Minibinder design against a bacterial tRNA methyltransferase

The target is a putative bacterial tRNA (cytidine(34)-2'-O)-methyltransferase.

Target sequence: MSLNIVLFQPEIPQNTGNIARTCVLTNSKLHLIKPLGFSLDEKHLRRAGLDYWKYLDLTIYESYEELREKYKDSNFYFSTTHGNNFYTDVKYSDGDFIVFGRESSGLPDEIRDSDPSKCIRVPMINTTTRSLNLSNTVAIVTYEALRQVGFPDMK

Starting binder sequence: KKDDEDEDDELFEDFHGLYFRMKRVIDDDGDRLYTLHVYRRSDDDDDWKLVVRVAYFSGKFDDDDLDKTFRELIAFFFRILSSFDFDDFF

Backbone model:
């Protein structure tokens, strides 16, 4: 089973890095929609440790519309606090796309409202103004989809 | 380091014990992509193992930007995919 994790205009590089690690370990594909809230033009490269990486498949798009046109026939879910479905209430299938919004402002209304029946949320208690960190939300939803199919090829 | 017959459409570099190869690709849908492949040495018999693929959609291929795009994708790879070492640059 391979999911497609989409980050719409991600703002915090540490979240994207953590999500990429989750994608490697779950055999998921990662899709990033520009603009990114951090520079791609990095001149000062550092040595990296890659001994745990299996395979990362990552694609960067200039716009959400490019991704949607390329995958117009695919099934999309939208993670939003406005969603009527818990992330556990829907059936995930191989090749599904799950779209996550900006850390600061979530998904634009036009994306979120494009198909309300496909909006999902991770339920939280309402004791503060803060939501779950984006990388935690991605991991929770990804592992629910994997749980539904029995963690194929996973130990 | 260019020793491939397709040198106009691809670049490569050996860097930090990894091998980076970028190509310009037109996929089956007609989309223009820069694709960066990152390899590490396999434990098996001197083979290189592909560990990362980064694709970047581009509206146009611009020859003046080929090397710049290569460096940017390598920097992006290290920035995002090596989460420990690059926070000091933002």
């Amino acid at each position: 089973m391979s999911l497609n994790i989409v980050l719409f205009q991600p703002e915090i590089p540490q979240n994207t890095g953590n999500i990429a690690r989750t994608c490697v370990l779950t055999n998921s594909k990662l899709h990033l929609i520009k603009p990114l809230g951090f520079s791609l033009d990095e001149k000062h490269l550092r040595r990296a440790g890659l001994d745990y990486w299996k395979y990362l498949d990552l694609t960067i798009y200039e716009s959400y519309e490019e991704l949607r046109e390329k995958y117009k026939d695919s099934n999309f879910y939208f993670s939003t606090t406005h969603g009527n479905n818990f992330y556990t209430d829907v059936k995930y299938s191989d090749g599904d796309f799950i779209v996550f919004g900006r850390e600061s402002s979530g998904l634009p209304d036009e994306i979120r409202d494009s198909d309300p029946s496909k909006c999902i949320r991770v339920p939280m208690i309402n004791t503060t103004t803060r939501s779950l960190n984006l990388s935690n939300t991605v991991a929770i939803v990804t592992y629910e989809a994997l749980r539904q199919v029995g963690f194929p090829d996973m130990k | 380091k260019k020793d491939d017959e397709d040198e106009d459409d691809e670049l490569f570099e050996d860097f930090h014990g990894l091998y980076f190869r970028m190509k310009r690709v037109i996929d089956d849908d007609g989309d223009r992509l820069y694709t960066l492949h990152v390899y590490r040495r396999s434990d098996d018999d001197d083979d290189w193992k592909l560990v990362v693929r980064v694709a970047y959609f581009s509206g146009k291929f611009d020859d003046d930007d080929l090397d710049k795009t290569f460096r940017e994708l390598i920097a992006f790879f290290f920035r995002i995919l090596s989460s420990f070492d690059f926070d000091d640059f933002f």

All structures and outcomes here are computed predictions, not experimental measurements.

Step 1. The binder takes the edits Phe57Gln, Phe78Met and Ile80Lys. Its strand residue Phe57 lies against target Thr59, Tyr61 and Lys70 and pairs backbones with target Ile60. On its helix, Phe78 touches target Leu45, and Ile80 meets target Pro13, Thr16 and Phe38. Computed binding goes down, and the starting design remains the current lead. No reliable pose emerges; a charge in the largely nonpolar site of Ile80 is one possible cause.

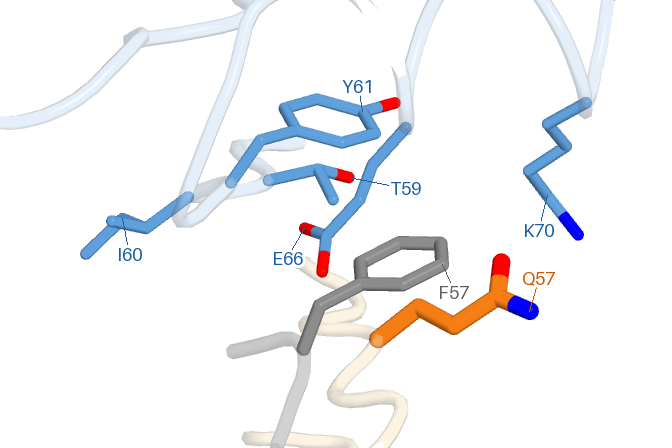
Phe57Gln, overlaid on the earlier pose near target Thr59, Tyr61 and Lys70, with the old side chain gray, the new one orange and target residues blue. Dashes in these pictures mark polar contacts in a single prediction; the text follows the consensus of the predictions, so the two can differ.

Step 2. Next come Leu50Glu, Ala75Tyr and Phe76Asn. Binder Leu50 rests on target Tyr55, Ala75 grazes target Leu40, Glu42 and Leu45, and Phe76 sits among target Leu32, Leu36, Leu40, Leu58 and Ile60. Computed binding falls. The binder cannot be placed with confidence, plausibly because a small polar asparagine cannot fill that hydrophobic patch.

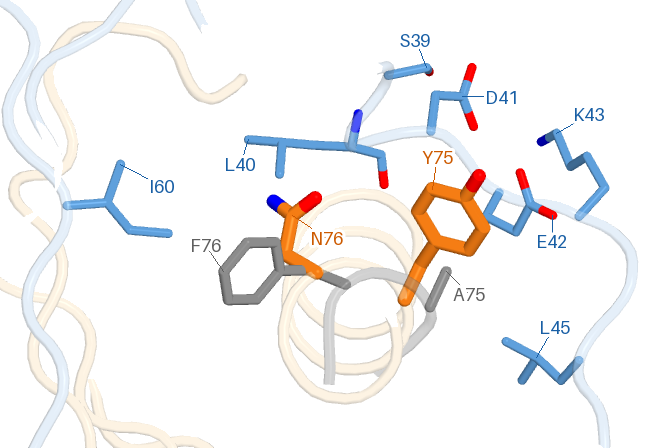
Phe76Asn and Ala75Tyr, overlaid on the earlier pose near target Leu40, Glu42, Leu45 and Ile60.

Step 3. The edits are Glu72Pro, Phe84Leu and Phe89Ile. Glu72 brushes target Leu40, Phe84 brushes target Arg21, and Phe89 has no lasting contact. Down goes computed binding. The pose is uncertain, and proline, which lacks a backbone NH, may disturb the binder's helix.

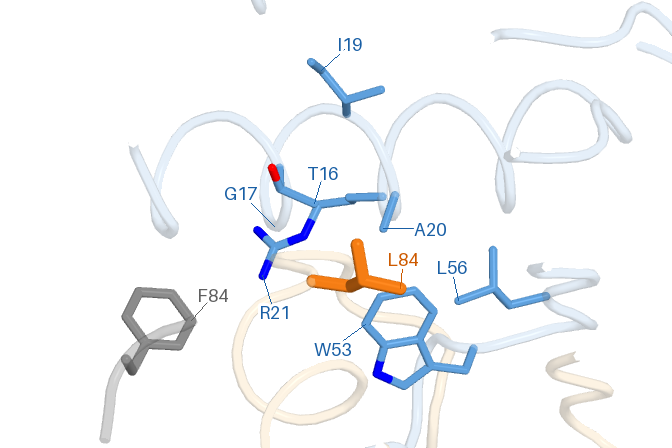
Phe84Leu, overlaid on the earlier pose near target Ala20, Arg21 and Trp53.

Step 4. Ile74Val, Arg79Lys and Asp85Ile are made together. Ile74 has no regular target partner, Arg79 leans on target Pro13, and Asp85 just reaches target Arg46. Computed binding drops, leaving no dependable contacts to explain why.

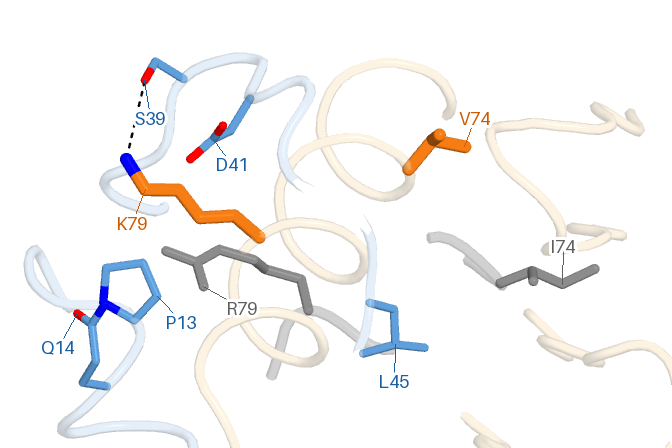
Arg79Lys and Ile74Val, with target Pro13, Gln14 and Leu45.

Step 5. This step combines Arg40Ser, Arg79Phe and Phe84Met. Arg79 contacts target Pro13, while Arg40 and Phe84 only skim target Leu50 and Arg21, respectively. The result is lower computed binding. With the complex poorly defined, no single edit can be blamed.

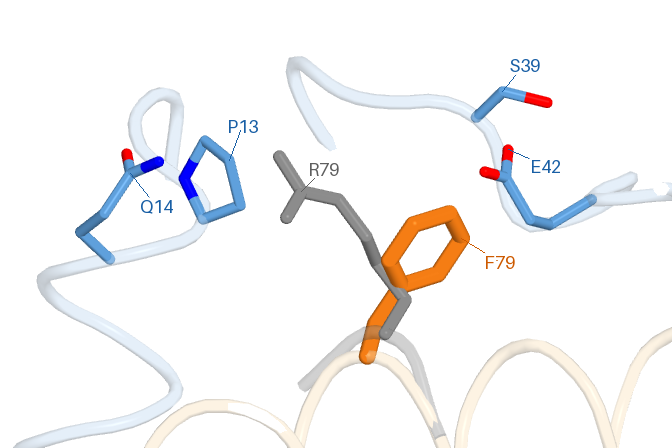
Arg79Phe, overlaid on the earlier pose near target Pro13, Gln14 and Ser39.

Step 6. Phe78Lys and Ser83Phe both alter the helix, where Phe78 touches target Leu45 and Ser83 holds no consistent contact. Computed binding goes down. The model settles on no trustworthy arrangement, so the cause stays open.

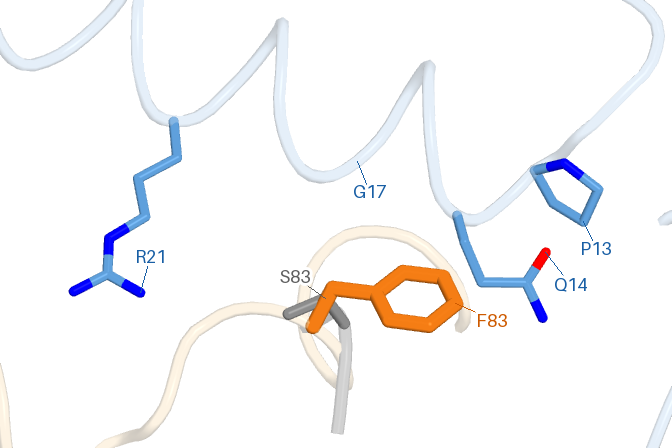
Ser83Phe, with target Pro13, Gln14, Gly17 and Arg21.

Step 7. The binder receives Val52Ala, Ala55Ser and Asp85Tyr. Val52 rests on target Leu56, and Asp85 grazes target Arg46. Ala55 pairs backbones with target Leu58 and Ile60 and touches target Thr59. Computed binding goes up, and this variant becomes the current lead. Ser55 keeps the pairing, and Ala52 makes only light contact. Tyr85 lies against target Ala48 and Gly49 and hydrogen bonds to the backbone of target Gly49 and Leu50. Binder His16 also gains a backbone hydrogen bond to target Arg47, and binder Leu81 reaches target Leu50. Tyrosine's ring and hydroxyl may suit this target loop, although its effect is not isolated.

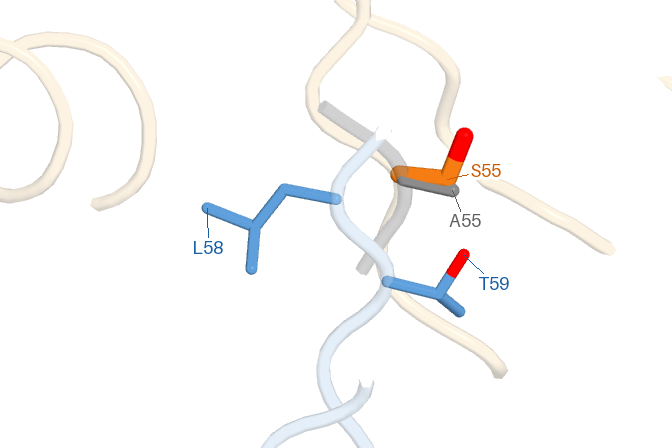
Ala55Ser, with target Leu58 and Thr59.

Step 8. The edits are Leu33Thr, Val51Phe and Phe86His. Only Val51 has steady contacts, touching target Leu50 and pairing backbones with target Leu56. Against the current lead, computed binding goes down. Phe51 keeps both and adds target Trp53, but binder Arg40 loses target Leu50. The ring may crowd its neighbors, or Thr33 may weaken the binder's fold.

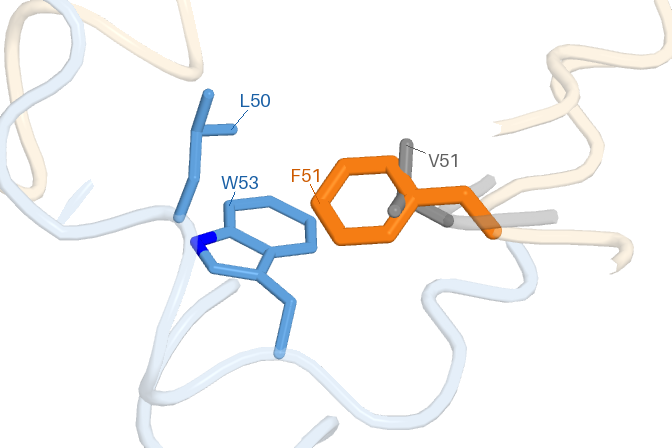
Val51Phe, with target Leu50 and Trp53.

Step 9. Leu73Trp, Ile80Leu and Phe86Tyr follow. Leu73 skims target Ile60, Ile80 sits on target Thr16, and Phe86 has no stable partner. Computed binding is about unchanged, so the current lead stays. Trp73 and Tyr86 make no lasting contact, and Leu80 only brushes target Thr16, Leu56 and Leu58. Binder Phe76 loses target Leu32 and Leu58, and the His16 hydrogen bond goes. The contacts do not explain why these losses cost so little.

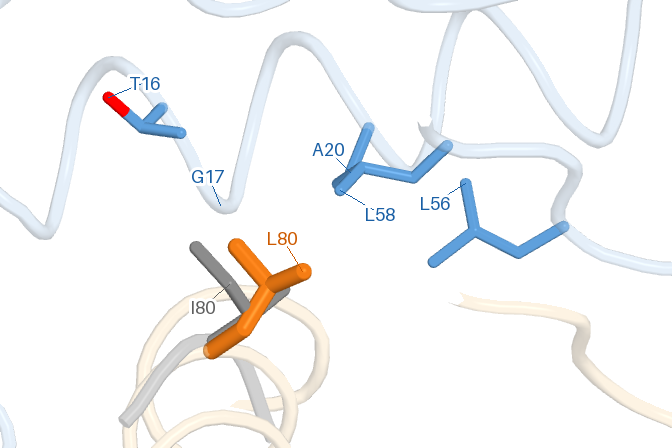
Ile80Leu, with target Thr16, Leu56 and Leu58.

Step 10. The helix takes Ala75Phe, Phe77Tyr and Phe78Lys. Ala75 grazes target Leu40, Phe77 lies against target Trp53, and Phe78 now lacks a steady contact. Computed binding moves down. Phe75 covers target Ser39, Leu40 and Glu42, and Lys78 touches target Leu45 and forms a salt bridge with target Glu42. However, Tyr77 hardly reaches target Trp53, and binder Phe84 loses target Ala20. The added bulk may shift the helix, trading old packing for new.

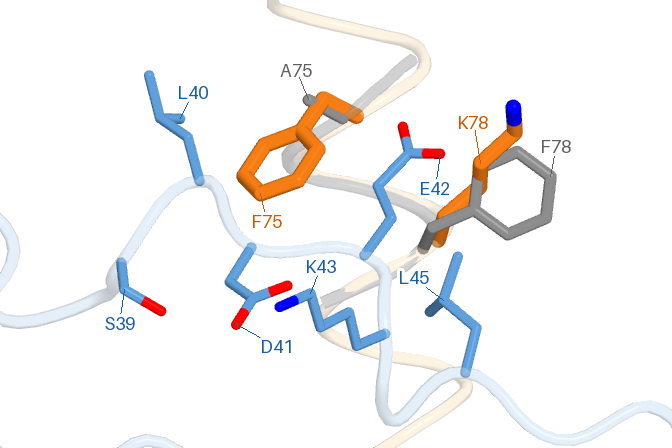
Ala75Phe and Phe78Lys, with target Ser39, Leu40, Glu42 and Leu45.

Step 11. His16Phe, Phe84Glu and Asp88Glu change binder loops. His16 has its backbone hydrogen bond to target Arg47, Phe84 nestles against target Gly17, Ala20, Arg21 and Trp53, and Asp88 forms a salt bridge with target Arg21. Together they bring computed binding down. Phe16 touches target Leu45 and Arg47 without the hydrogen bond, Glu84 only skims target Gly17 and Asn18, and Glu88 loses the bridge. A carboxylate at binder position 84 probably suits the nonpolar surface poorly, despite the nearby arginine.

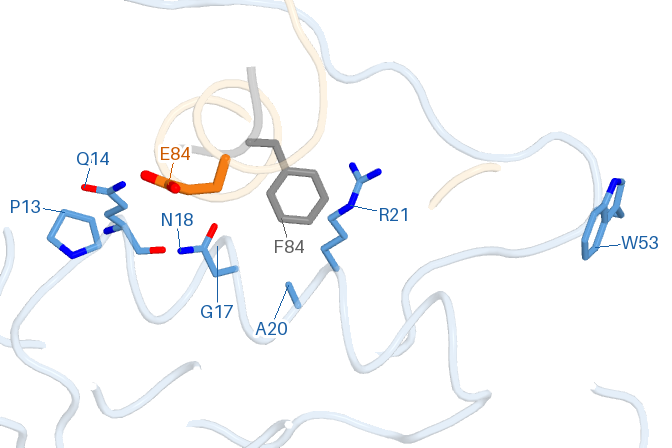
Phe84Glu, with target Gly17, Asn18, Ala20, Arg21 and Trp53.

Step 12. This step tries Phe15Met, Ala52Asn and Phe84Leu. Phe15 has no persistent contact, Ala52 lightly touches target Trp53, Tyr55 and Leu56, and Phe84 occupies its site by target Arg21 and Trp53. Computed binding goes down sharply. No credible pose remains. Asparagine may fit badly on the pairing strand, though Leu84 also appears in step 3 and could contribute.

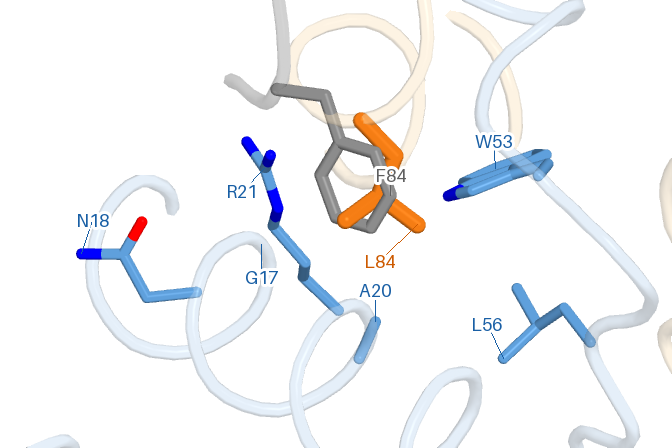
Phe84Leu, overlaid on the earlier pose near target Gly17, Arg21 and Trp53.

Step 13. The edits are Phe15Glu, Val51Ile and Arg79Leu. Phe15 has no regular partner, Val51 touches target Leu50 and pairs with target Leu56, and Arg79 rests on target Pro13 and Phe38. Computed binding rises, making this the current lead. Glu15 stays free, Ile51 keeps only the backbone pairing, and Leu79 retains both partners, whose nonpolar rings may prefer leucine to a charged residue. Elsewhere, binder Arg53 gains a hydrogen bond to target Tyr55, and binder Asp87 a salt bridge with target Arg21.

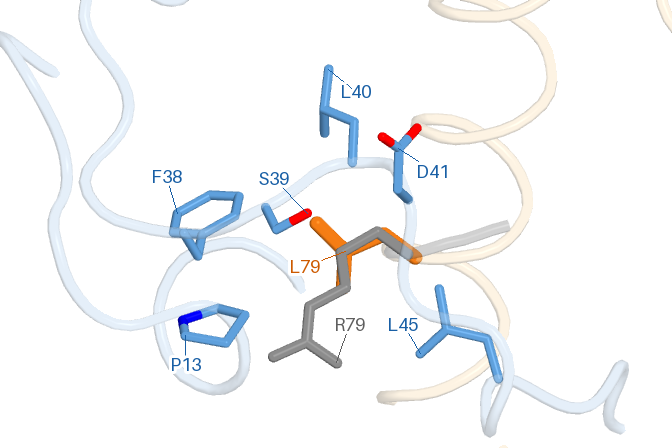
Arg79Leu, with target Pro13, Phe38 and Leu40.

Step 14. Gly17Val, Leu18Ala and Ala52Ser alter binder strands. Binder Gly17 makes no steady contact, Leu18 brushes target Leu50, and Ala52 brushes target Tyr55 and Leu56. There is a large drop in computed binding. The placement becomes unreliable, perhaps because the size changes at 17 and 18 upset the binder's fold, or because position 52 again turns polar.

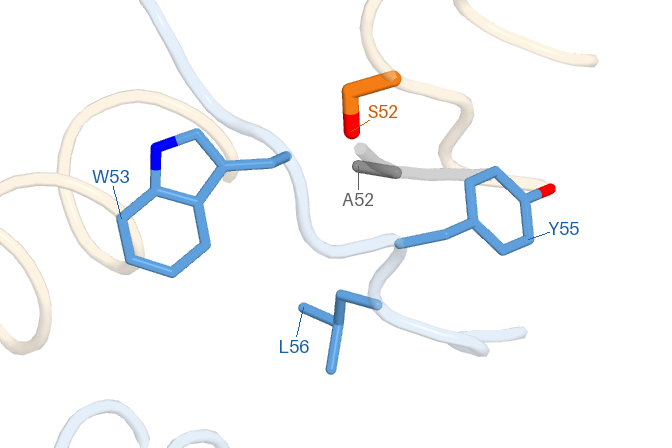
Ala52Ser, with target Trp53, Tyr55 and Leu56.

Step 15. Next are His16Gln, Ile51Leu and Phe57Arg. His16 touches target Arg47, and Ile51 pairs with target Leu56. Phe57 pairs with target Ile60 and lies against target Tyr61, Glu66 and Lys70. Computed binding falls steeply. Gln16 shifts to target Arg46, Leu51 adds target Leu50 and Trp53, and the strand pairing survives. Arg57, however, puts a positive charge beside target Lys70, which loses its salt bridge to binder Asp31. Charge repulsion is a likely contributor.

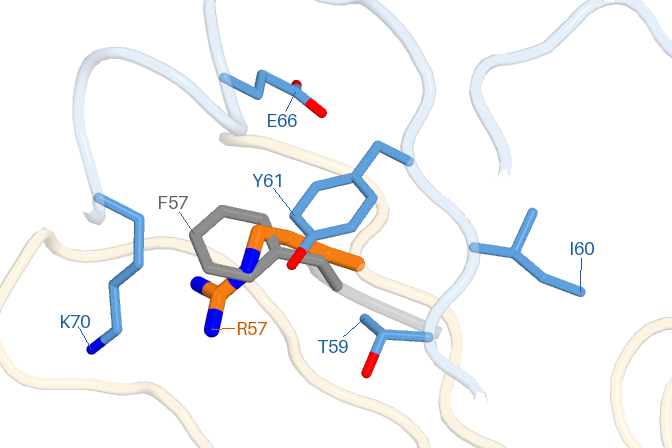
Phe57Arg, with target Ile60, Tyr61, Glu66 and Lys70.

Step 16. Leu50Lys, Phe78Lys and Phe84Ile come together. In the current lead, binder Leu50 touches target Tyr55, Phe78 touches target Arg47, and Phe84 meets target Arg21, Tyr52 and Trp53. Up goes computed binding, and the variant becomes the current lead. Lys50 keeps target Tyr55, Lys78 rests on target Leu45, and Ile84 fits against target Gly17, Arg21 and Trp53. Binder Ala52 and Leu81 gain packing with target Leu56 and Leu45, respectively, though binder Phe77 loses target Trp53. The lysines may pack through their carbon chains while leaving their charges in water. Since Phe78Lys also appears in steps 6 and 10, the accompanying edits seem to matter.

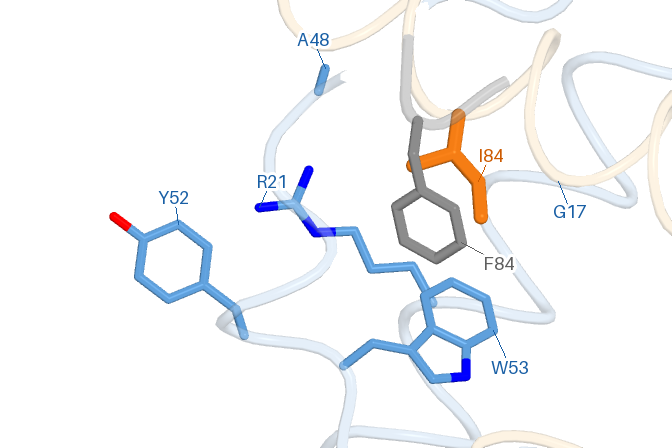
Phe84Ile, with target Gly17, Arg21, Tyr52 and Trp53.

Step 17. The binder takes Arg40Phe and Val54Ile. Arg40 touches target Leu50 and forms a salt bridge with target Asp51, while Val54 sits on target Leu58. Computed binding goes up, and both edits join the current lead. Phe40 lies against target Leu50 and Asp51 without the bridge, and Ile54 keeps target Leu58. Binder Asp43 no longer sits close to the like charge of target Asp51. Fuller hydrophobic packing and less repulsion may outweigh the lost polar contacts, which include those of binder Asp87 and Asp88.

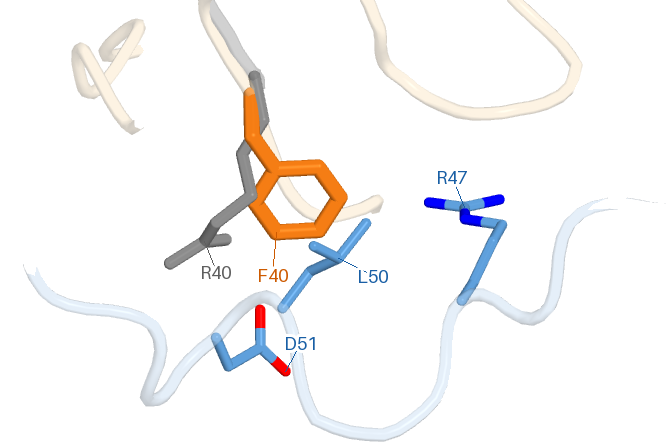
Arg40Phe, with target Arg47, Leu50 and Asp51.

Step 18. The edits are Glu7Thr, Phe76Leu and Ser83Phe. Glu7 has no steady contact, Phe76 fills the hydrophobic patch from step 2, and Ser83 skims target Pro13, Gln14, Gly17 and Asn18. Computed binding holds roughly level, and the current lead is kept. Leu76 retains the patch except target Leu36, and Phe83 rests on target Gln14 and Gly17, while binder Ile84 loses target Gly17. Gains and losses may cancel.

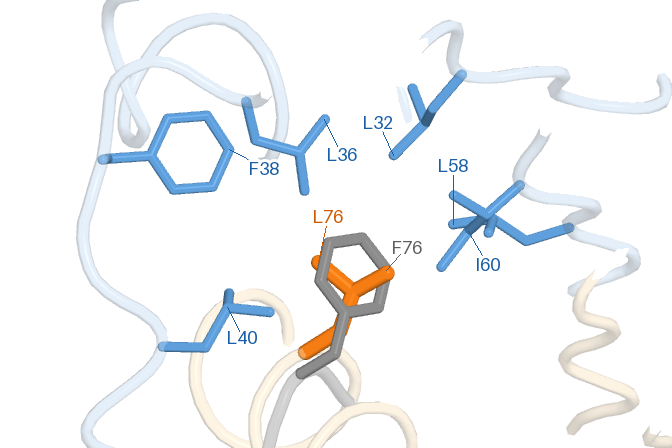
Phe76Leu, with target Leu32, Leu36, Leu40, Leu58 and Ile60.

The best design is that of step 17, which also carries the edits of steps 7, 13 and 16. Its computed binding is far above that of the start, and its interface is predicted with confidence.

Final binder sequence: KKDDEDEDDELFEDEHGLYFRMKRVIDDDGDRLYTLHVYFRSDDDDDWKKIARISYFSGKFDDDDLDKTFRELIAFFKLILSSIYFDDFF

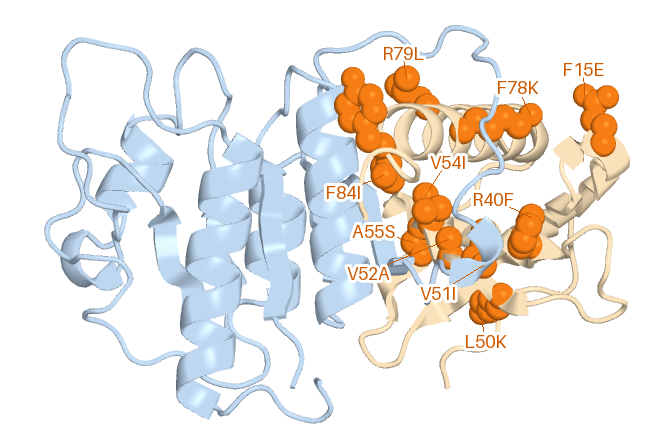
The final complex, with the target pale blue, the binder pale orange and side chains that differ from the start as orange spheres.

The predictions favor a binder strand, positions 51 to 57, that pairs backbones with target Leu56, Leu58 and Ile60. It does best with isoleucine at 51 and 54 and a small nonpolar residue at 52. Binder Arg53 bridges to target Asp57, and binder Tyr56 hydrogen bonds to target Glu62. Target Lys70 is best met by an uncharged aromatic at binder position 57 and acidic residues at 27, 29 and 31.

They also favor a hydrophobic face along the binder's helix and following loop: phenylalanine, or possibly leucine, at 76 for the target's leucine-rich patch, and aliphatic residues at 79, 80, 81 and 84 for target Phe38, Thr16, Leu45 and Trp53. Binder Phe40 and Phe86 cover the target stretch from Ala48 to Trp53, Tyr85 ends up making a backbone hydrogen bond to target Arg21, and lysine is accommodated at binder positions 50 and 78.

Because every step combines edits, what to avoid is an inference. The predictions disfavor positive charge beside target Lys70, polar or charged residues at binder positions 52, 76, 80 and 84, a large aromatic at 75, and proline in the helix. They reward keeping the strand pairing and nonpolar packing together, and added contacts alone do not reliably raise computed binding.